# Side-chain replacements in a minibinder for fatty acid-binding protein 5

The target is fatty acid-binding protein 5: MATVQQLEGRWRLVDSKGFDEYMKELGVGIALRKMGAMAKPDCIITCDGKNLTIKTESTLKTTQFSCTLGEKFEETTADGRKTQTVCNFTDGALVQHQEWDGKESTITRKLKDGKLVVECVMNNVTCTRIYEKVE

The starting binder is: MSLEELKEKIIKLMMERYGVSRYEVEEVFREVEEEISDYDEIFRSLEFLYYAYKYESYLLKLIYQ

In silico complex, binder last:
Amino acid sequence: MATVQQLEGRWRLVDSKGFDEYMKELGVGIALRKMGAMAKPDCIITCDGKNLTIKTESTLKTTQFSCTLGEKFEETTADGRKTQTVCNFTDGALVQHQEWDGKESTITRKLKDGKLVVECVMNNVTCTRIYEKVE
Amino acid sequence: MSLEELKEKIIKLMMERYGVSRYEVEEVFREVEEEISDYDEIFRSLEFLYYAYKYESYLLKLIYQ
Repeated sequence: MATVQQLEGRWRLVDSKGFDEYMKELGVGIALRKMGAMAKPDCIITCDGKNLTIKTESTLKTTQFSCTLGEKFEETTADGRKTQTVCNFTDGALVQHQEWDGKESTITRKLKDGKLVVECVMNNVTCTRIYEKVE
Repeated sequence: MSLEELKEKIIKLMMERYGVSRYEVEEVFREVEEEISDYDEIFRSLEFLYYAYKYESYLLKLIYQ
């Protein structure tokens, strides 16, 4: 079973499925979806004790958040939502649950075959993004 | 400001600050214009894009007042 320390590091996007559909479900307008889809971000994960930081870096946008695992916080997302968010590490997966305006989305990050698999779910829409470790 | 003036502002911003080529930005315009036929709606969509990247915040100009 993976530990949160095994998720730490810099990860580079190498595959994406369902991202436009997920952004549309979030309510992101077409111009931002189409411009944003050109990004090939790196994801940087650090976790010092229970203090989690996730940073997403691309030429188009850099965002980050920091939180304490298990504690709710207000997150401002890359697409502009203000959410009540909680992140937990459970069964080898980092699970980020977001709630806003009666809606919800869950982002799950786990290792599979040495790759970081990120699954974003809202309603019946699933996006899967695959990252490889950058040394 | 005309739509064409707005498009050129977006192209300049995206090329100079974000390294996106004119061709790539024009493809975004084409995709928007394929989905939306109403001129005012196209303008507002591209205006939203412009200010989101100009101020490096999706939130500051059009969503949070």

Every structure and outcome here is computed, so the verdicts reflect predictions rather than measured affinities.

## Glu31Lys/Glu35Val

Binder Glu31 forms a salt bridge with target Lys34, and binder Glu35 rests against target Ile30. Would Glu31Lys/Glu35Val hurt how the binder sticks?

Yes, it is predicted to hurt, so the starting design remains the incumbent, our best so far. Both new residues keep their neighbours, but the bridge disappears and the binder shifts. Setting lysine beside lysine may contribute.

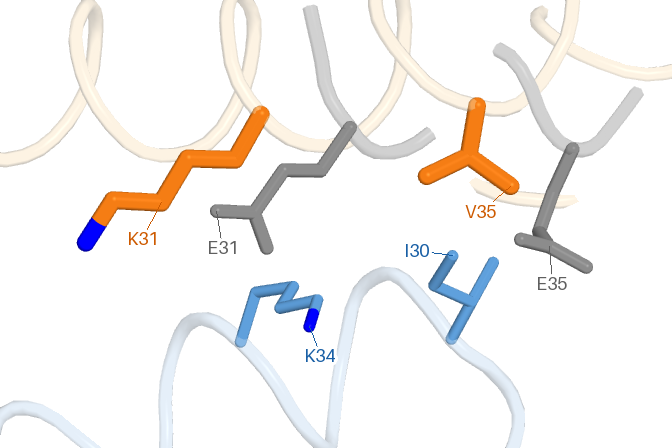
Glu31Lys/Glu35Val beside target Ile30 and Lys34, with old side chains gray, new ones orange and target residues blue. Only one of the repeated predictions is pictured each time, with dashes for its possible hydrogen bonds; the description keeps to bonds found in a majority of the models.

## Val32Ala/Tyr64Val

Binder Val32 touches target Ala31, and binder Tyr64, in the tail, touches target Lys82. Could Val32Ala/Tyr64Val give a tighter hold?

No, the predicted hold is far looser. The binder cannot be placed reliably, so no new contacts can be read. Both side chains shrink, which may remove useful packing.

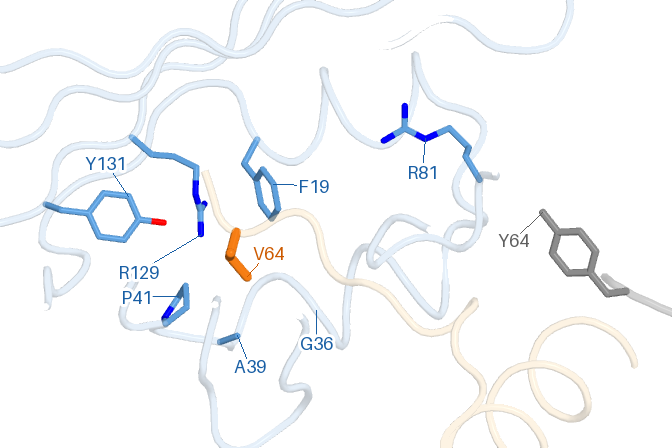
Tyr64Val laid onto the earlier pose, near target Phe19, Ala39, Pro41 and Tyr131.

## Ile36Leu/Phe48Glu

Binder Ile36, in a loop, only grazes target Ile30, while binder Phe48, on helix 3, meets target Leu32. Is it true that Ile36Leu/Phe48Glu makes a weaker binder?

No, it is predicted to be stronger, and this variant becomes the incumbent. Leu36 settles against target Ile30, and Glu48 retains its contact while hydrogen bonding to the backbone of target Gly29. In the shifted pose, binder Ser45 bonds to the backbone of target Ala31, and binder Tyr58 reaches target Thr77 and Trp100. Giving exposed backbone polar partners plausibly helps, though neither replacement is tested alone.

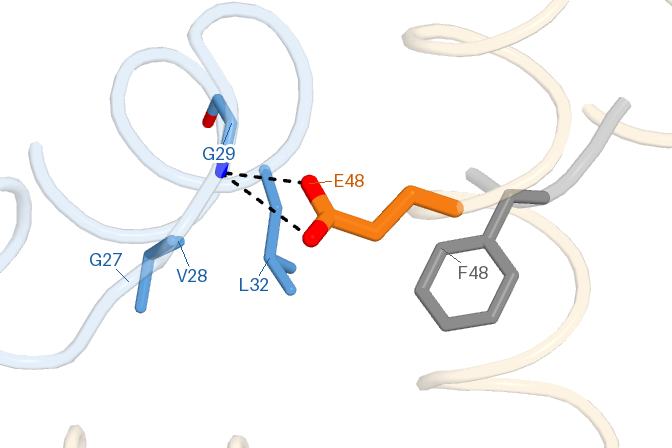
Phe48Glu beside target Gly29 and Leu32.

## Val28Met/Gln65Ser

Binder Val28 lies against target Ala31, Lys34 and Met35. Binder Gln65 hydrogen bonds to target Gln96 and Gln98 and touches Ile107. Does Val28Met/Gln65Ser favour or disfavour binding?

It does neither in the prediction, and the incumbent stays. Met28 still covers target Ala31 and Met35, while the Ser65 backbone bonds to target Arg109, perhaps offsetting the lost glutamine bonds.

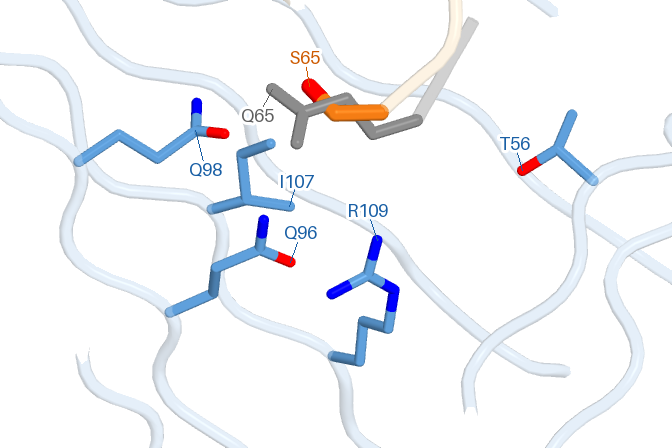
Gln65Ser near target Gln96, Gln98 and Arg109.

## Glu35Leu/Tyr53Ile

Binder Glu35 touches target Ile30, and binder Tyr53 covers target Leu32 and Met35. What does Glu35Leu/Tyr53Ile do to affinity?

It sharply reduces predicted affinity. Leu35 keeps its neighbour, but Ile53 loses target Leu32 and scarcely reaches Met35, and the binder moves. Isoleucine may be too short to span the nonpolar patch that the ring covers.

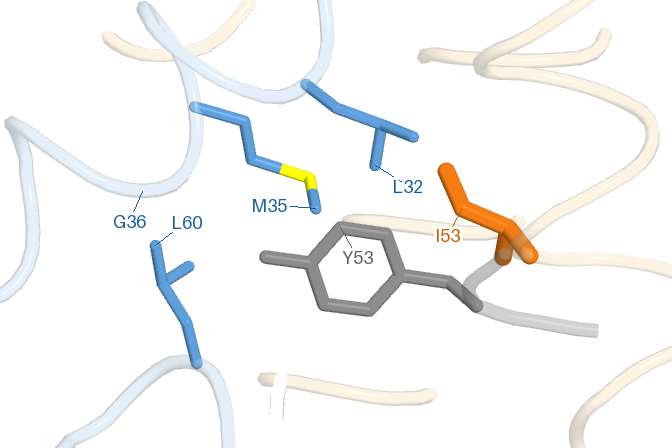
Tyr53Ile beside target Leu32 and Met35.

## Tyr23Glu/Tyr58Phe

Binder Tyr23 has no lasting contact with the target. Binder Tyr58, on helix 4, sits among target Thr77, Arg81 and Trp100, hydrogen bonding to Arg81. Does Tyr23Glu/Tyr58Phe improve on the incumbent?

Yes, modelled binding improves, and both replacements are carried forward. Phe58 keeps those neighbours, adds target Thr83 and trades the Arg81 bond for one from its own backbone to target Asp79. Binder Lys61 also reaches target Glu75. The ring may seat better without its hydroxyl, although Glu23 could help indirectly despite making no steady contact.

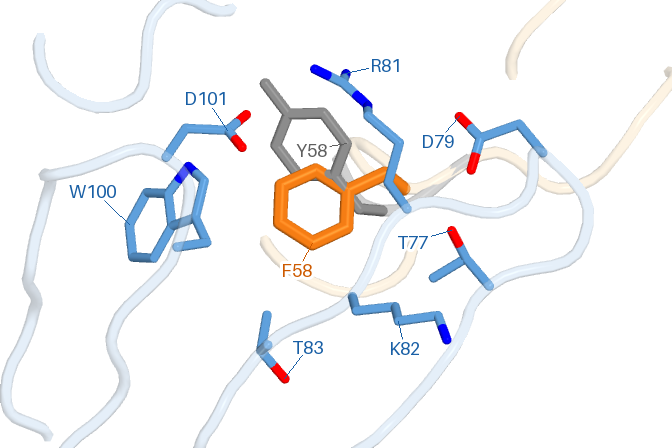
Tyr58Phe among target Thr77, Asp79, Arg81, Thr83 and Trp100.

## Glu8Arg/Ala52Glu

Binder Glu8 has no regular partner on the target, and binder Ala52 touches target Leu32. Would Glu8Arg/Ala52Glu hurt binding?

No, little effect is predicted, and the incumbent stands. Arg8 finds no partner either, while Glu52 adds a salt bridge to target Lys61. The binder shifts and its Leu49 leaves target Leu32, so gains and losses may cancel.

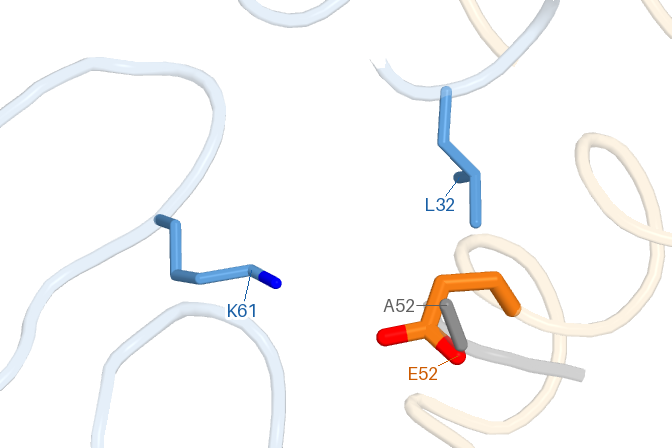
Ala52Glu beside target Leu32 and Lys61.

## Ile63Val/Gln65Met

Binder Ile63 nestles among target Phe19, Met23, Val28 and Leu32. Binder Gln65 bonds to target Gln98 and touches Ile107. Could Ile63Val/Gln65Met tighten the hold?

No, the computed hold loosens. Val63 gains target Gly36 but loses Phe19 and Val28, and Met65 keeps only target Ile107. Poorer filling of a hydrophobic pocket, the missing hydrogen bond, or both may be responsible.

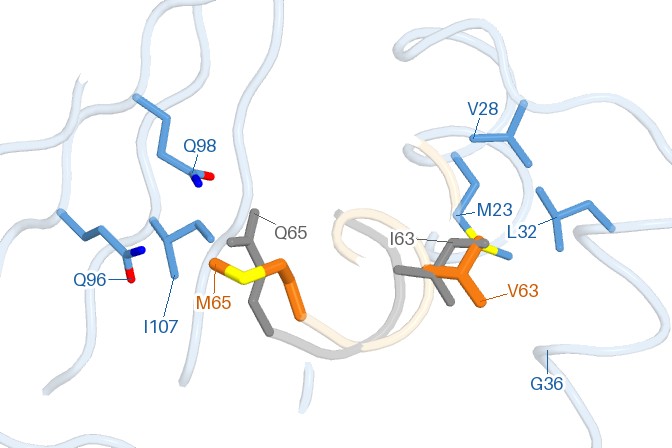
Ile63Val/Gln65Met near target Met23, Val28, Leu32, Gln98 and Ile107.

## Lys61Leu/Tyr64Phe

Binder Lys61 forms a salt bridge with target Glu75 and touches Thr77. Binder Tyr64 meets target Ala39, Leu60 and Lys61, its backbone bonding to target Thr56 and Thr63. True or false: does Lys61Leu/Tyr64Phe weaken the binder?

False; predicted binding barely shifts, and the incumbent remains. Neither new residue keeps a steady contact. The binder repositions, bringing its Tyr53 to target Leu60 and its Phe58 to target Leu32 and Lys61, which may compensate.

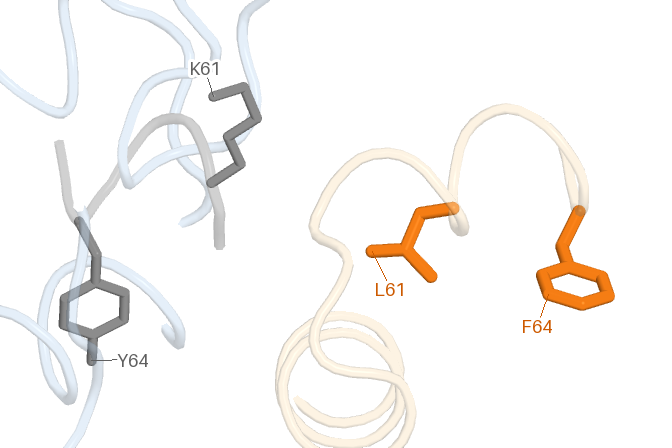
Lys61Leu/Tyr64Phe, with the old binder laid onto the new pose and no target residue close enough to draw.

## Ser45Glu/Phe58Tyr

Binder Ser45 bonds to the backbone of target Ala31, and binder Phe58 occupies the site beside target Trp100. Does Ser45Glu/Phe58Tyr work for or against binding?

Neither, by prediction, so the incumbent is kept. In an altered pose Tyr58 disengages, while Glu45 bonds to the backbone of target Ile30 and Ala31. One replacement may be masking the cost of the other.

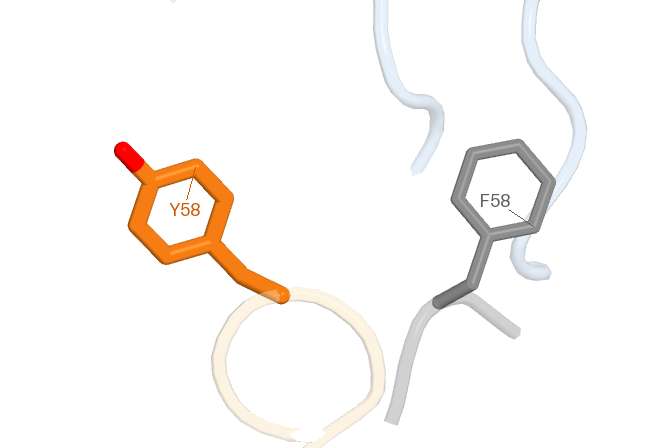
Phe58Tyr, with the old binder laid onto the new pose and no target residue within drawing range.

## Phe58Leu/Leu62Met

Binder Phe58 contacts target Thr77, Arg81, Thr83 and Trp100, and binder Leu62 touches target Leu26 and Trp100. What happens to affinity with Phe58Leu/Leu62Met?

Predicted affinity stays about level, and neither replacement is adopted. Leu58 reproduces the ring's contacts, while Met62 exchanges target Leu26 for Gln98. Nonpolar bulk seems sufficient here, even without an aromatic ring.

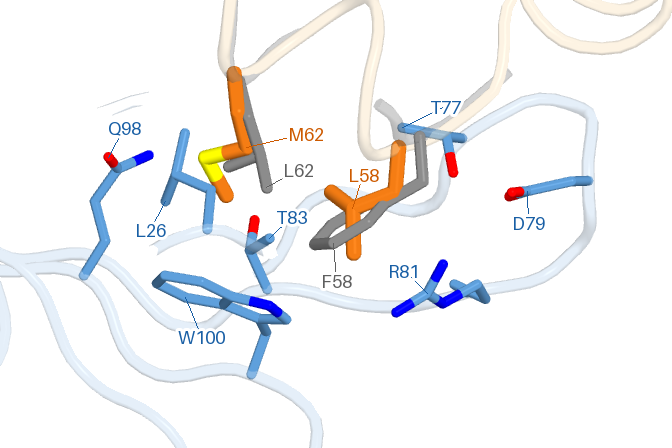
Phe58Leu/Leu62Met among target Leu26, Thr77, Arg81, Gln98 and Trp100.

## Glu24Tyr/Leu62Arg

Binder Glu24 leans on target Met38, and binder Leu62 on target Leu26 and Trp100. Does the Glu24Tyr/Leu62Arg variant bind better than the incumbent?

No, predicted binding declines. Tyr24 keeps its neighbour, while Arg62 hydrogen bonds to target Tyr22, Gln98 and Ser105 but leaves Trp100. Those bonds may not repay the cost of taking a charge out of water.

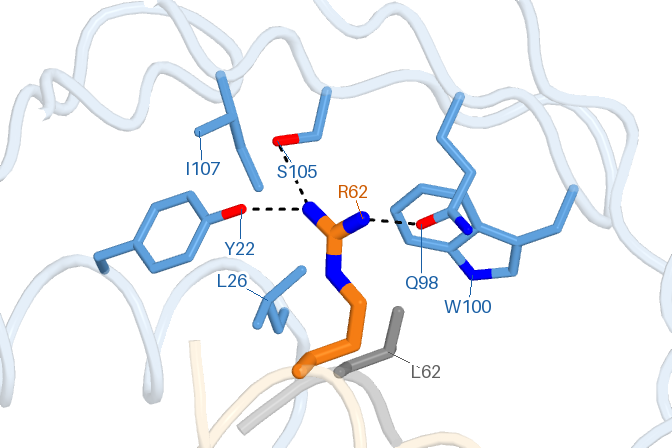
Leu62Arg near target Tyr22, Leu26, Gln98, Trp100 and Ser105.

## Leu49Tyr/Gln65Tyr

Binder Leu49 fits against target Ala31, Leu32 and Met35, while binder Gln65 engages target Gln98 and Ile107. Would Leu49Tyr/Gln65Tyr hurt how the binder sticks?

Yes, it is predicted to hurt badly. Tyr49 loses target Leu32, and Tyr65 moves to target Tyr22. The pose changes, and binder Ser45 and Glu48 lose their bonds to the target backbone. One or both rings may be too bulky for the original fit.

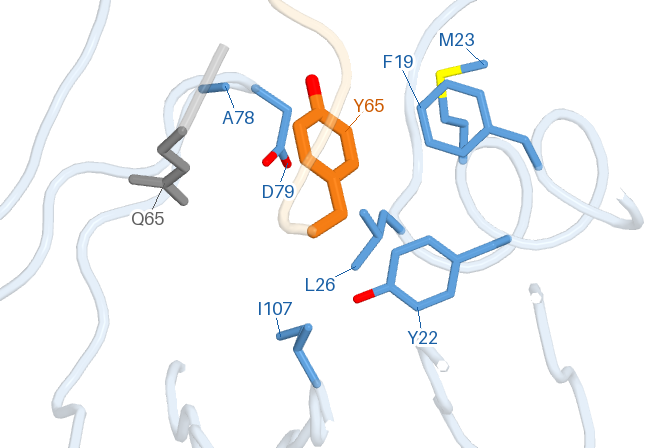
Gln65Tyr near target Tyr22 and Ile107, with the old binder laid onto the new pose.

## Val28Phe/Leu60Asp

Binder Val28 sits against target Ala31, Lys34 and Met35, whereas binder Leu60 just brushes target Leu32 and Lys61. Could Val28Phe/Leu60Asp strengthen the grip?

No, a far looser grip is expected. No dependable bound arrangement emerges, so contacts cannot say why. Phenylalanine might crowd the target helix, or aspartate might destabilize the binder's helix 4.

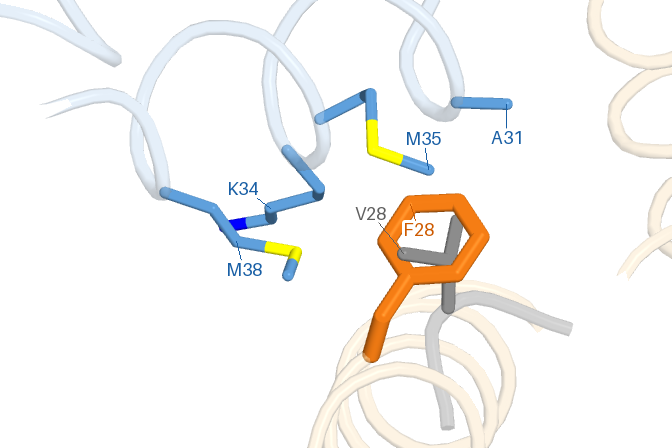
Val28Phe near target Ala31, Lys34, Met35 and Met38.

## Glu35Trp/Tyr64Thr

Binder Glu35 touches target Ile30, and binder Tyr64 meets target Ala39, Leu60 and Lys61. Is it true that Glu35Trp/Tyr64Thr weakens binding?

No, computed binding hardly moves, and the incumbent stays. Trp35 retains target Ile30, Thr64 touches target Thr56, Lys61 and Thr63, and binder Gln65 switches its hydrogen bonding to target Arg109, Arg129 and Tyr131. The tail apparently adapts. Tolerance at both positions also casts suspicion on the replacements paired with them in the earlier setbacks.

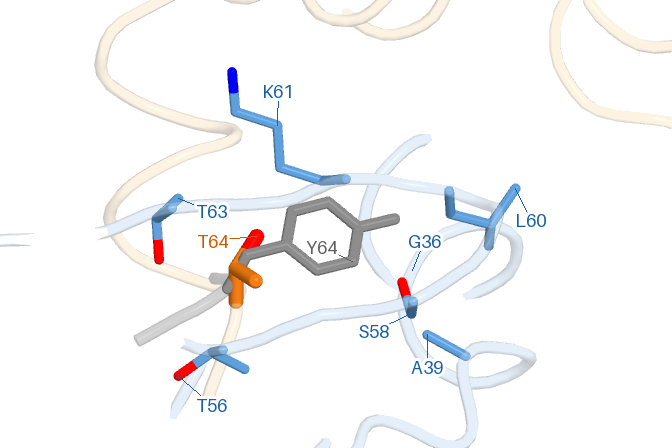
Tyr64Thr near target Ala39, Thr56, Lys61 and Thr63.

## Leu36Ile/Ala52Tyr

Binder Leu36 touches target Ile30, and binder Ala52 touches target Leu32. Does Leu36Ile/Ala52Tyr favour or disfavour binding?

It is predicted to do neither, so it is not carried forward. Both contacts persist, and Tyr52 adds hydrogen bonds to target Lys61 and the Ala78 backbone. The binder shifts and loses the bonds from its Ser45 and Glu48, possibly an even trade.

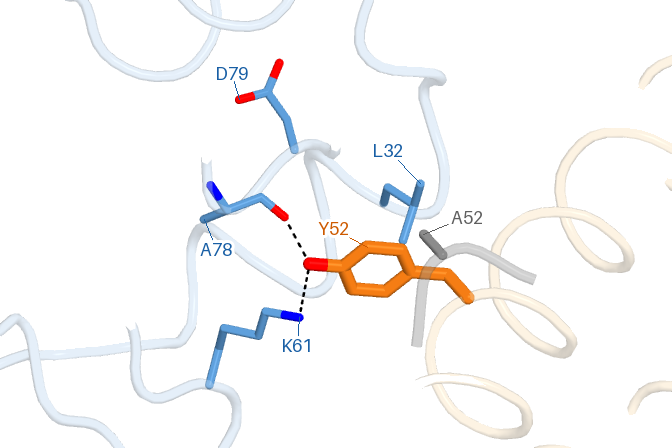
Ala52Tyr beside target Leu32, Lys61 and Ala78.

## Met14Glu/Leu49Val

Binder Met14 and Leu49 both press on target Met35, with Leu49 also meeting target Ala31 and Leu32. What does Met14Glu/Leu49Val do to affinity?

It greatly reduces modelled affinity. The new residues keep the same neighbours, so their contacts alone do not explain it, although binder Tyr18 loses target Leu60 and binder Glu24 loses target Met38. A charge beside methionine or looser packing by valine could unsettle this face.

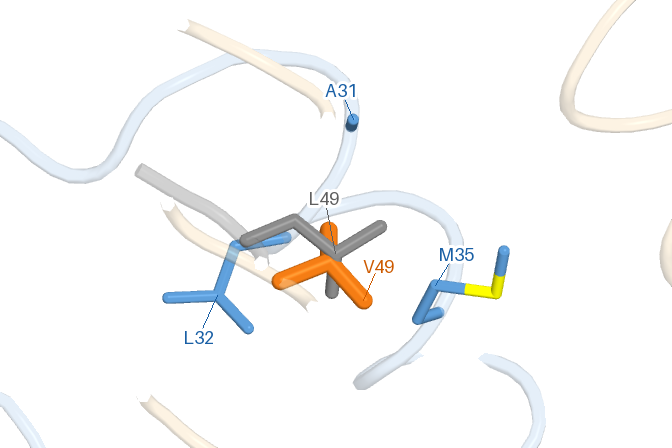
Leu49Val against target Ala31, Leu32 and Met35.

## Tyr18Leu/Phe58Tyr

Binder Tyr18 rests on target Leu60, and binder Phe58 lies among target Thr77, Arg81, Thr83 and Trp100. Compared with the incumbent, does Tyr18Leu/Phe58Tyr improve binding?

No, predicted binding falls steeply. Leu18 touches target Met35 instead, binder Tyr53 loses that methionine, and Tyr58 keeps only the threonines. Since tyrosine at 58 is tolerated alongside Ser45Glu, the hydroxyl is unlikely to be the whole explanation.

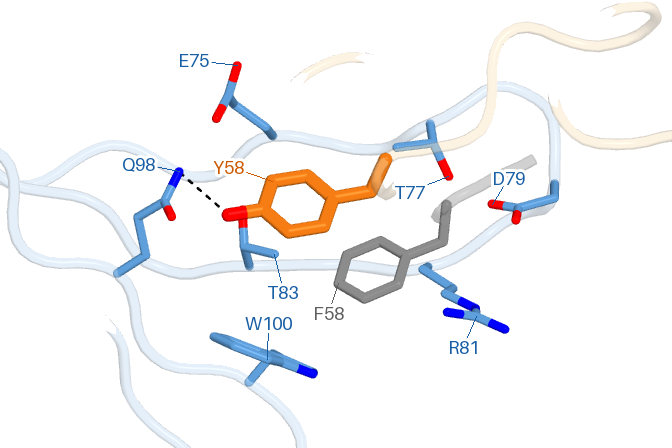
Phe58Tyr near target Thr77, Arg81, Thr83 and Trp100.

## What the target wants from a binder

The best design by prediction carries Tyr23Glu/Ile36Leu/Phe48Glu/Tyr58Phe: MSLEELKEKIIKLMMERYGVSREEVEEVFREVEEELSDYDEIFRSLEELYYAYKYESFLLKLIYQ

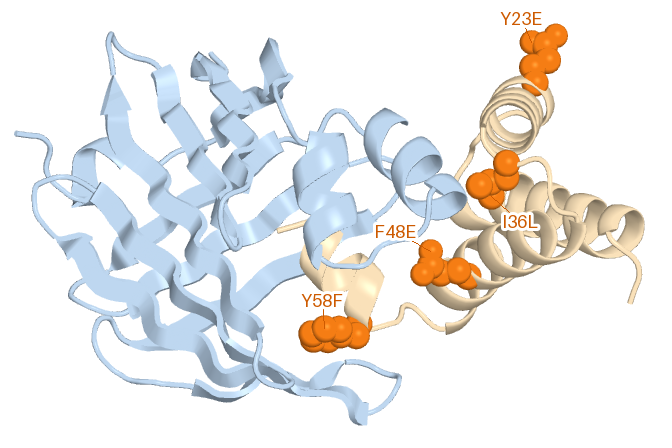
The whole final complex, with the target pale blue, the binder pale orange and side chains differing from the start as orange spheres.

The predictions favour close nonpolar packing around target Ala31, Leu32 and Met35, supplied by binder Met14, Val25, Val28, Val32, Leu49 and Tyr53, with binder Tyr18 on target Leu60. At the edge, they favour Leu36 together with Glu48, which joins Ser45 in bonding to the target backbone, though other contacts can apparently replace those bonds.

On binder helix 4, they favour phenylalanine or leucine at 58, leucine or methionine at 62 beside target Trp100, and isoleucine at 63. A polar residue appears to suit position 65, while 35, 52, 61 and 64 accept some variety.

Because replacements come in pairs, the warnings are inferences. The predictions argue against shrinking the packing residues at 32, 49, 53 or 63, adding rings at 28 or 49, charging positions 14, 60 or 62, and facing target Lys34 with another lysine. A new hydrogen bond or salt bridge offers little predicted benefit when it displaces existing contacts.